# Refining a minibinder against histidine-tRNA ligase

A lone cysteine sits on a β-strand of the target site, near a helix bearing both charged and hydrophobic side chains. The target is histidine-tRNA ligase from Bacteria candidate phyla, and the binder has 75 residues.

Target sequence: MTSIITPKILKGTRDFLPQEMAKRRYVMEKIRSVFVNFGYDTIETPAIEYAETLLGKYGEEGNKLTYSFEDNGGRKIALRYDQTVPFARLVAANSSDLPMPFKRYQIDKVWRADKPAKGRYREFVQCDIDIWQF

Starting binder: MILEKVVFDNPEFGVRIEVTLFREDGVIKARMDILFTDKELFSQFEKSYSGLSDKTSVEVSEDENGDPKVRIEFQ

Modelled complex:
């Protein structure tokens, strides 16, 4: 028999109950519809990346604030700190299959190992809009 | 010169979004102004904007009532 675990949320993260989620969805969907109407494609990237893909791209402070860890197979991995470095990786891996210039947006969570405070969260949504061109 | 403006006003959710299509120095640009009267909702989007190109910008400001506004300009 396992011990009873008192439910609690990790400091710096949030649950969003239905009323708050309705507001969040409204804002996100309007932002999405605006970007789509101006010719931006939607992408999604993995939340987890190889640590070497991310580290070294954010300067000393960003590297310290990246959640990095080892998976069960001993691989060094990390949660994305932003969506810009994953976008560069996506382009590098798929460039022959993408329109150029590539206009895309991504509305997704990012993670930063910051000390929690009012307005500073360890997990939050980033709305990243960018154009890749050679 | 303003070419078109669209407003999405949702006072129940405490957010108003204004989209302006305009021409500046021969370039057609879009501006999205997101005004938050719900400050908790604002805090969820305050740090959310980024871009690699010089064709996007983000500014956080306040309106005349002290309510936060996020302005995104892009092409």
């Amino acid at each position: 028999m396992t011990s009873i675990i008192t439910p609690k949320i990790l400091k710096g993260t949030r649950d969003f109950l239905p009323q708050e989620m309705a507001k969040r969805r409204y804002v996100m969907e309007k932002i999405r519809s605006v970007f789509v109407n101006f010719g931006y494609d939607t992408i999604e990237t993995p939340a987890i990346e190889y640590a070497e893909t991310l580290l070294g791209k954010y300067g000393e402070e960003g590297n310290k604030l990246t959640y990095s860890f080892e998976d069960n197979g001993g691989r060094k991995i990390a949660l994305r700190y932003d969506q810009t470095v994953p976008f560069a990786r996506l382009v590098a891996a798929n460039s022959s299959d993408l329109p150029m210039p590539f206009k895309r947006y991504q509305i997704d969570k990012v993670w930063r190992a910051d000390k929690p405070a009012k307005g500073r969260y360890r997990e939050f949504v980033q709305c990243d809009i960018d154009i890749w061109q050679f | 010169m303003i070419l078109e403006k669209v407003v999405f006003d949702n006072p129940e959710f405490g957010v108003r979004i204004e989209v302006t299509l305009f021409r500046e120095d021969g370039v057609i640009k879009a501006r999205m102004d997101i005004l938050f009267t719900d400050k908790e909702l604002f805090s969820q989007f305050e740090k959310s904007y980024s871009g690699l190109s010089d064709k996007t910008s983000v500014e956080v400001s306040e309106d005349e009532n002290g309510d936060p506004k996020v302005r995104i300009e892009f092409q």

Every structure and outcome here is computed, with nothing measured in a laboratory. Each design makes substitutions in the running best, initially the starting binder, and is compared with it.

## Design 1: M32->P and F45->Y

In the modelled complex, the M32->P, F45->Y variant binds far less favorably than the running best. Binder M32 packs against target I31, V34 and F35, and binder F45 against target R24, V27 and M28. The variant cannot be placed reliably. Proline may disrupt its strand, though either substitution could be responsible.

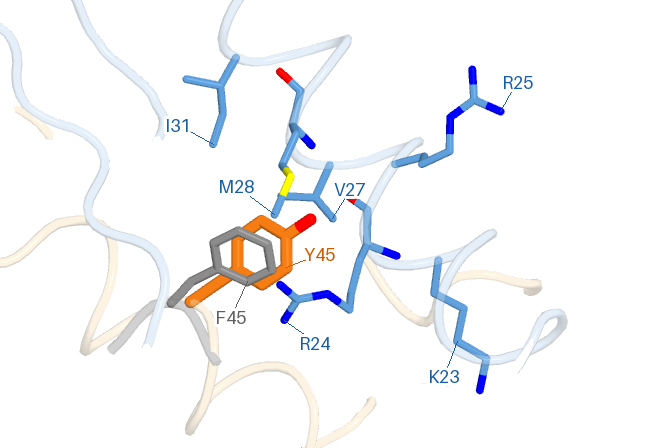
F45->Y overlaid on the earlier pose, with the old side chain gray, the new one orange and target residues, including R24, V27 and M28, blue. Here and below, any dashes link polar atoms that lie close in one sampled model; the text goes by what most predictions agree on, which may be fewer bonds.

## Design 2: V19->W and Y49->Q

For V19->W with Y49->Q, the predicted verdict is strongly unfavorable. Binder V19 meets target V34 from a strand, and binder Y49 meets target C127 from a loop. No dependable complex emerges. Tryptophan may be too bulky, but its effect is not isolated.

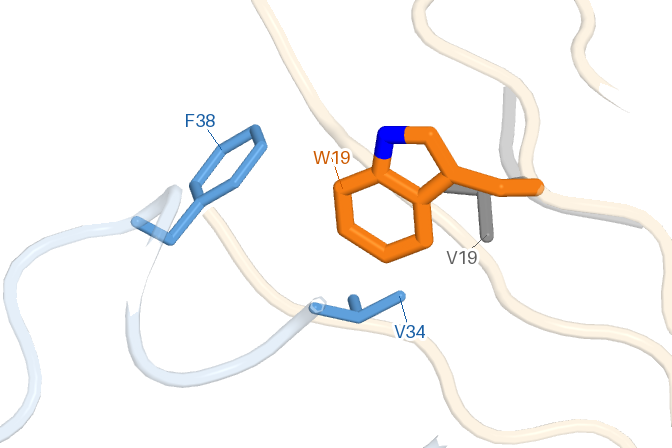
V19->W beside target V34 and F38.

## Design 3: Y49->N

Y49->N is worth a look, because it improves predicted binding. The loop trades tyrosine's packing against target C127 for a glancing contact with target D128. Binder F45 and T56 gain packing against target V125 and I131 respectively, while binder S48 and S50 each lose a hydrogen bond. Removing the ring may let its neighbors settle differently. This design becomes the running best.

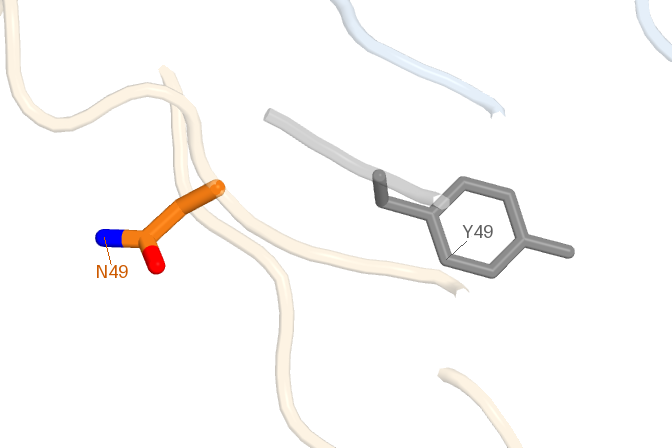
Y49->N, with the old binder overlaid on the new pose and no target residue near enough to draw.

## Design 4: L41->P and F45->D

Incorporating L41->P and F45->D is expected to reduce affinity. Helical binder L41 rests against target K23, R24 and V27, whereas proline makes no lasting contact. Aspartate gives up phenylalanine's packing and only grazes target residues such as Y121 and V125. Binder Q44 also loses hydrogen bonds to target E20 and R24. Lost hydrophobic surface and helix distortion may both contribute.

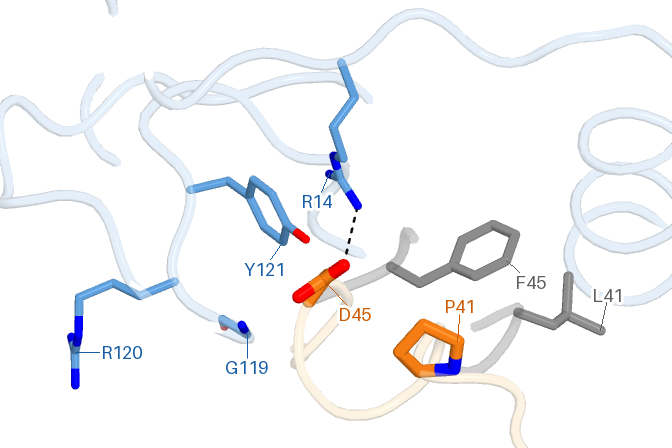
F45->D and L41->P near target R14, R120 and Y121, with the old binder overlaid on the new pose.

## Design 5: I17->N

I17->N, placed in the running best, seems highly unfavorable to modelled binding. Binder I17 lies on a strand against target K30, and the variant finds no convincing placement. Lysine has a long hydrocarbon stem beneath its charge, which probably suits isoleucine better than a polar amide.

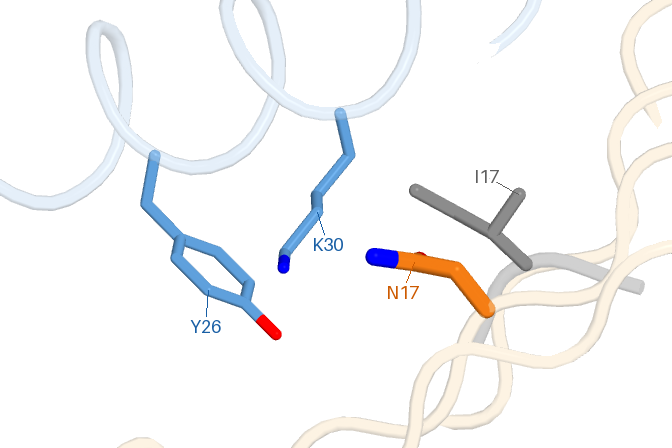
I17->N beside target Y26 and K30.

## Design 6: L52->R and Q75->M

The binder is altered by L52->R and Q75->M, and its predicted grip stays about the same. Binder L52 reaches from a loop to target F87, D130 and W132, while arginine holds no steady contact. At the binder's terminus, methionine keeps the backbone hydrogen bond to target K103 but not to Y40. The lost contacts appear dispensable, and the running best is unchanged.

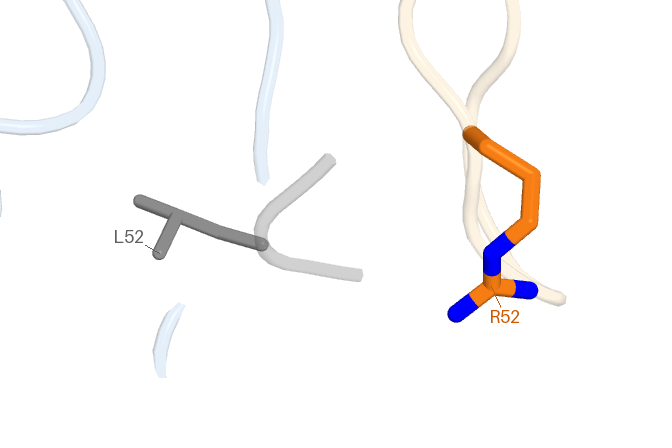
L52->R, with the old binder overlaid on the new pose and no target residue near enough to draw.

## Design 7: S53->Y

In the modelled complex, the S53->Y variant binds less favorably than the running best. This loop position still touches target I131 but loses its backbone hydrogen bond to target D130. Binder F45 and T56 also lose the packing gained in design 3, suggesting that the ring displaces the loop.

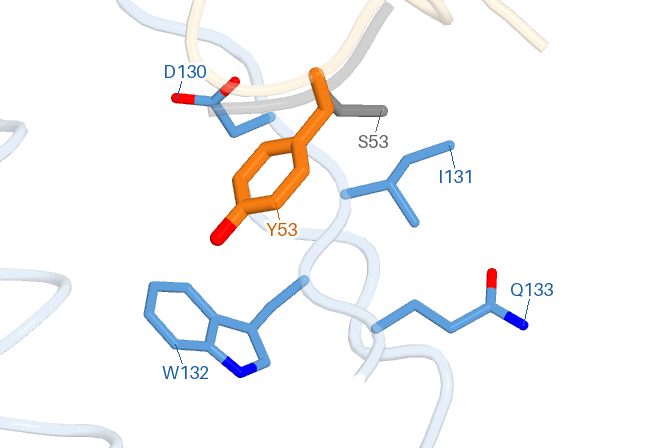
S53->Y beside target D130, I131 and W132.

## Design 8: D38->Y and L41->W

For D38->Y with L41->W, the computed verdict is unfavorable. Binder loop residue D38 forms a salt bridge with target K23; tyrosine instead packs there and hydrogen-bonds to target E20. Tryptophan keeps leucine's partners, but binder F45 shifts from target M28 and V125 toward I31. Either the lost charge pair or crowding could explain the result.

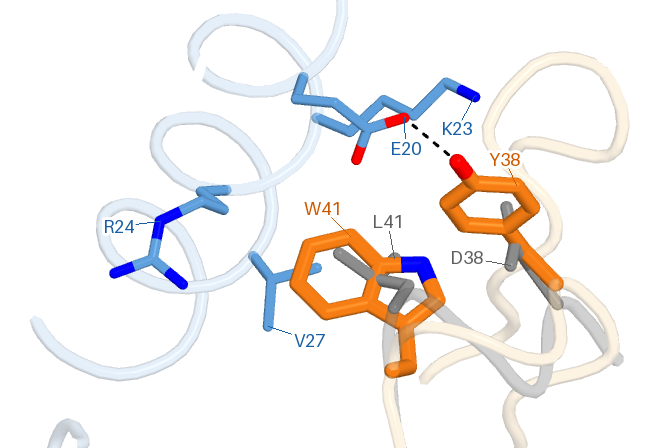
L41->W and D38->Y beside target E20, K23, R24 and V27.

## Design 9: S53->E

S53->E is worth a look, because it severely impairs predicted binding. The variant has no trustworthy pose. Serine's backbone bonds to target D130, so glutamate may bring like charges together. Since tyrosine also fares poorly, size may matter too.

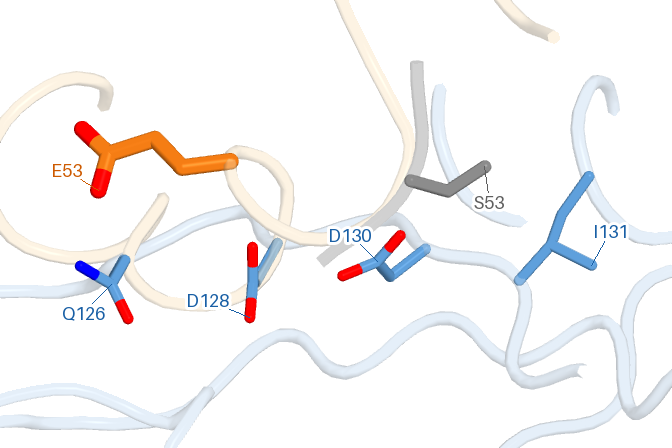
S53->E overlaid on the earlier pose, near target D128, D130 and I131.

## Design 10: N10->W and F13->A

Incorporating N10->W and F13->A is expected to reduce affinity sharply. Binder N10 touches target Y26, and binder loop residue F13 covers target A22, K23 and Y26. The new arrangement is uncertain. Alanine removes that aromatic cover and tryptophan may crowd the site, but their effects cannot be separated.

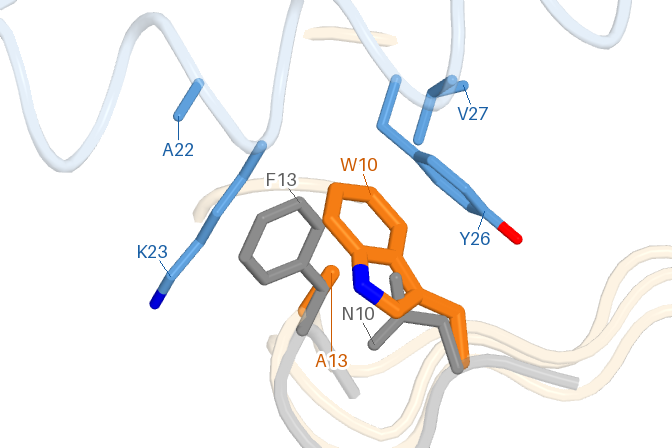
N10->W and F13->A overlaid on the earlier pose, near target A22, K23 and Y26.

## Design 11: F8->W and I72->Y

Together, F8->W and I72->Y seem highly unfavorable to modelled binding. The original strand residues pack against target K30 and F35 respectively, and no reliable pose is found after the change. Both replacements are larger, so one or both may overfill the interface.

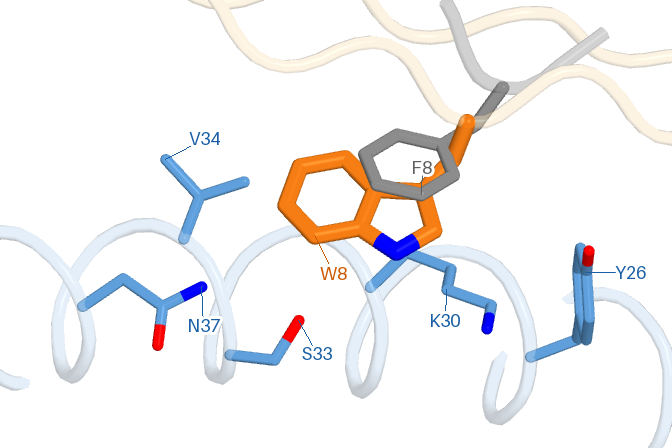
F8->W beside target Y26, K30 and V34.

## Design 12: I34->V and L41->G

The binder is altered by I34->V and L41->G, and its predicted grip loosens. Valine preserves the strand's contact with target I31. Glycine loses leucine's packing, and binder Q44 separates from target F16. Glycine, which also tends to destabilize helices, is the likelier cause.

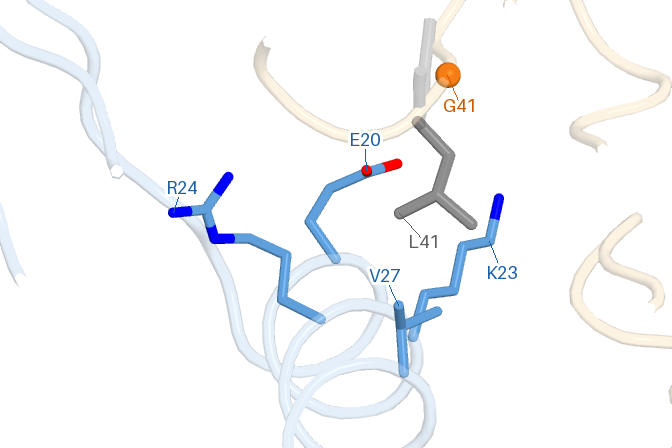
L41->G beside target K23, R24 and V27.

## Design 13: L41->W

In the modelled complex, the L41->W variant binds less favorably than the running best. Tryptophan still meets target K23, R24 and V27, but binder D38 loses its salt bridge and binder F45 shifts as in design 8. The large ring alone apparently suffices to disturb its neighbors.

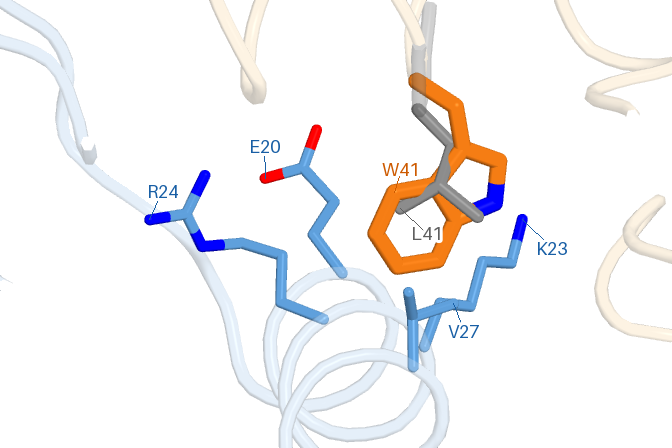
L41->W beside target E20, K23, R24 and V27.

## Design 14: M32->I and K47->F

For M32->I with K47->F, the predicted verdict is strongly favorable. Isoleucine, well suited to strands, keeps methionine's contacts with target I31, V34 and F35. On another strand, binder K47 only brushes target C127, whereas phenylalanine packs against both that cysteine and target I31. This added hydrophobic contact plausibly helps, although neither substitution is tested alone. Both enter the running best.

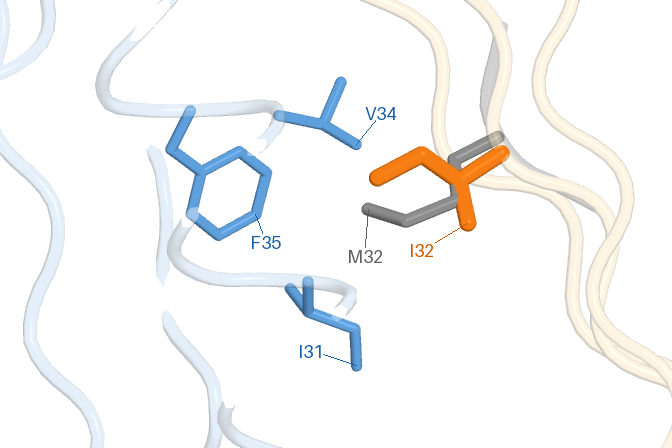
M32->I beside target I31, V34 and F35.

## Design 15: I32->L

I32->L is worth a look, because it hardly moves predicted binding. Leucine retains target I31 and F35 but loses V34, while binder L41 regains target V27. The position seems to accept similarly sized hydrophobic residues. The running best keeps isoleucine.

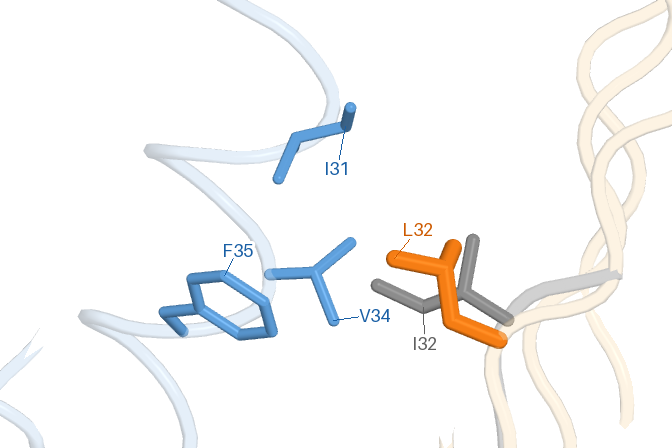
I32->L beside target I31, V34 and F35.

## Design 16: L41->F and L52->D

Incorporating L41->F and L52->D is expected to leave affinity about the same. Phenylalanine keeps target K23 and R24 and adds V27, while aspartate abandons target F87, D130 and W132. Gains and losses may cancel, though design 6 also suggests that binder L52 matters little. Neither substitution is kept.

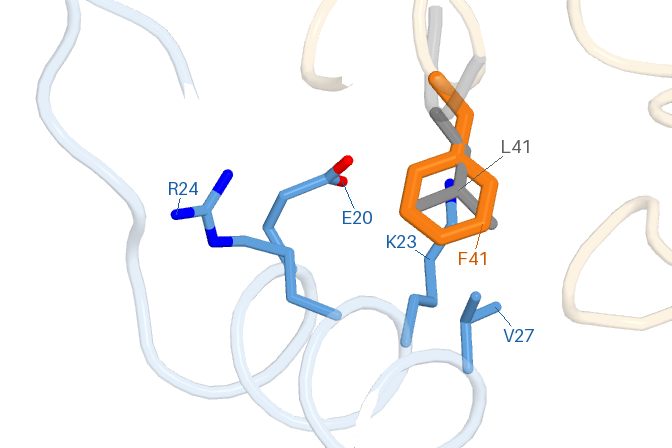
L41->F beside target K23, R24 and V27.

## What the target wants

The overall best is design 14, carrying Y49->N, M32->I and K47->F. It is predicted to bind far better than the start, with a confidently modelled interface.

Final binder: MILEKVVFDNPEFGVRIEVTLFREDGVIKARIDILFTDKELFSQFEFSNSGLSDKTSVEVSEDENGDPKVRIEFQ

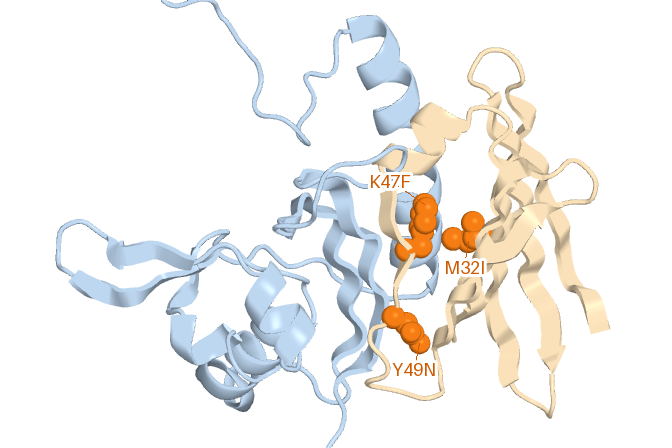
The whole final complex, with the target pale blue, the binder pale orange and side chains that differ from the start as orange spheres.

The predictions favor a hydrophobic face against the target helix. That means isoleucine or leucine at binder position 32 and phenylalanine at 47, both meeting target I31, plus binder I17 along target K30. Binder F8, F13, V19, F45 and I72 extend this face and seem worth preserving, although each is changed only alongside another residue. Binder position 41 favors leucine and appears to tolerate phenylalanine.

Along the target strand, binder E46 and S48 make backbone hydrogen bonds spanning target V125, C127 and I129. In the binder loop that follows, the predictions favor asparagine over tyrosine at 49 and a small serine at 53, while 52 looks permissive.

On the binder, they argue against tryptophan at 41, asparagine at 17, and bulky or acidic residues at 53. Paired substitutions also caution against proline or glycine in the contacting helix, proline at 32, and larger aromatic side chains at 8, 19 and 72.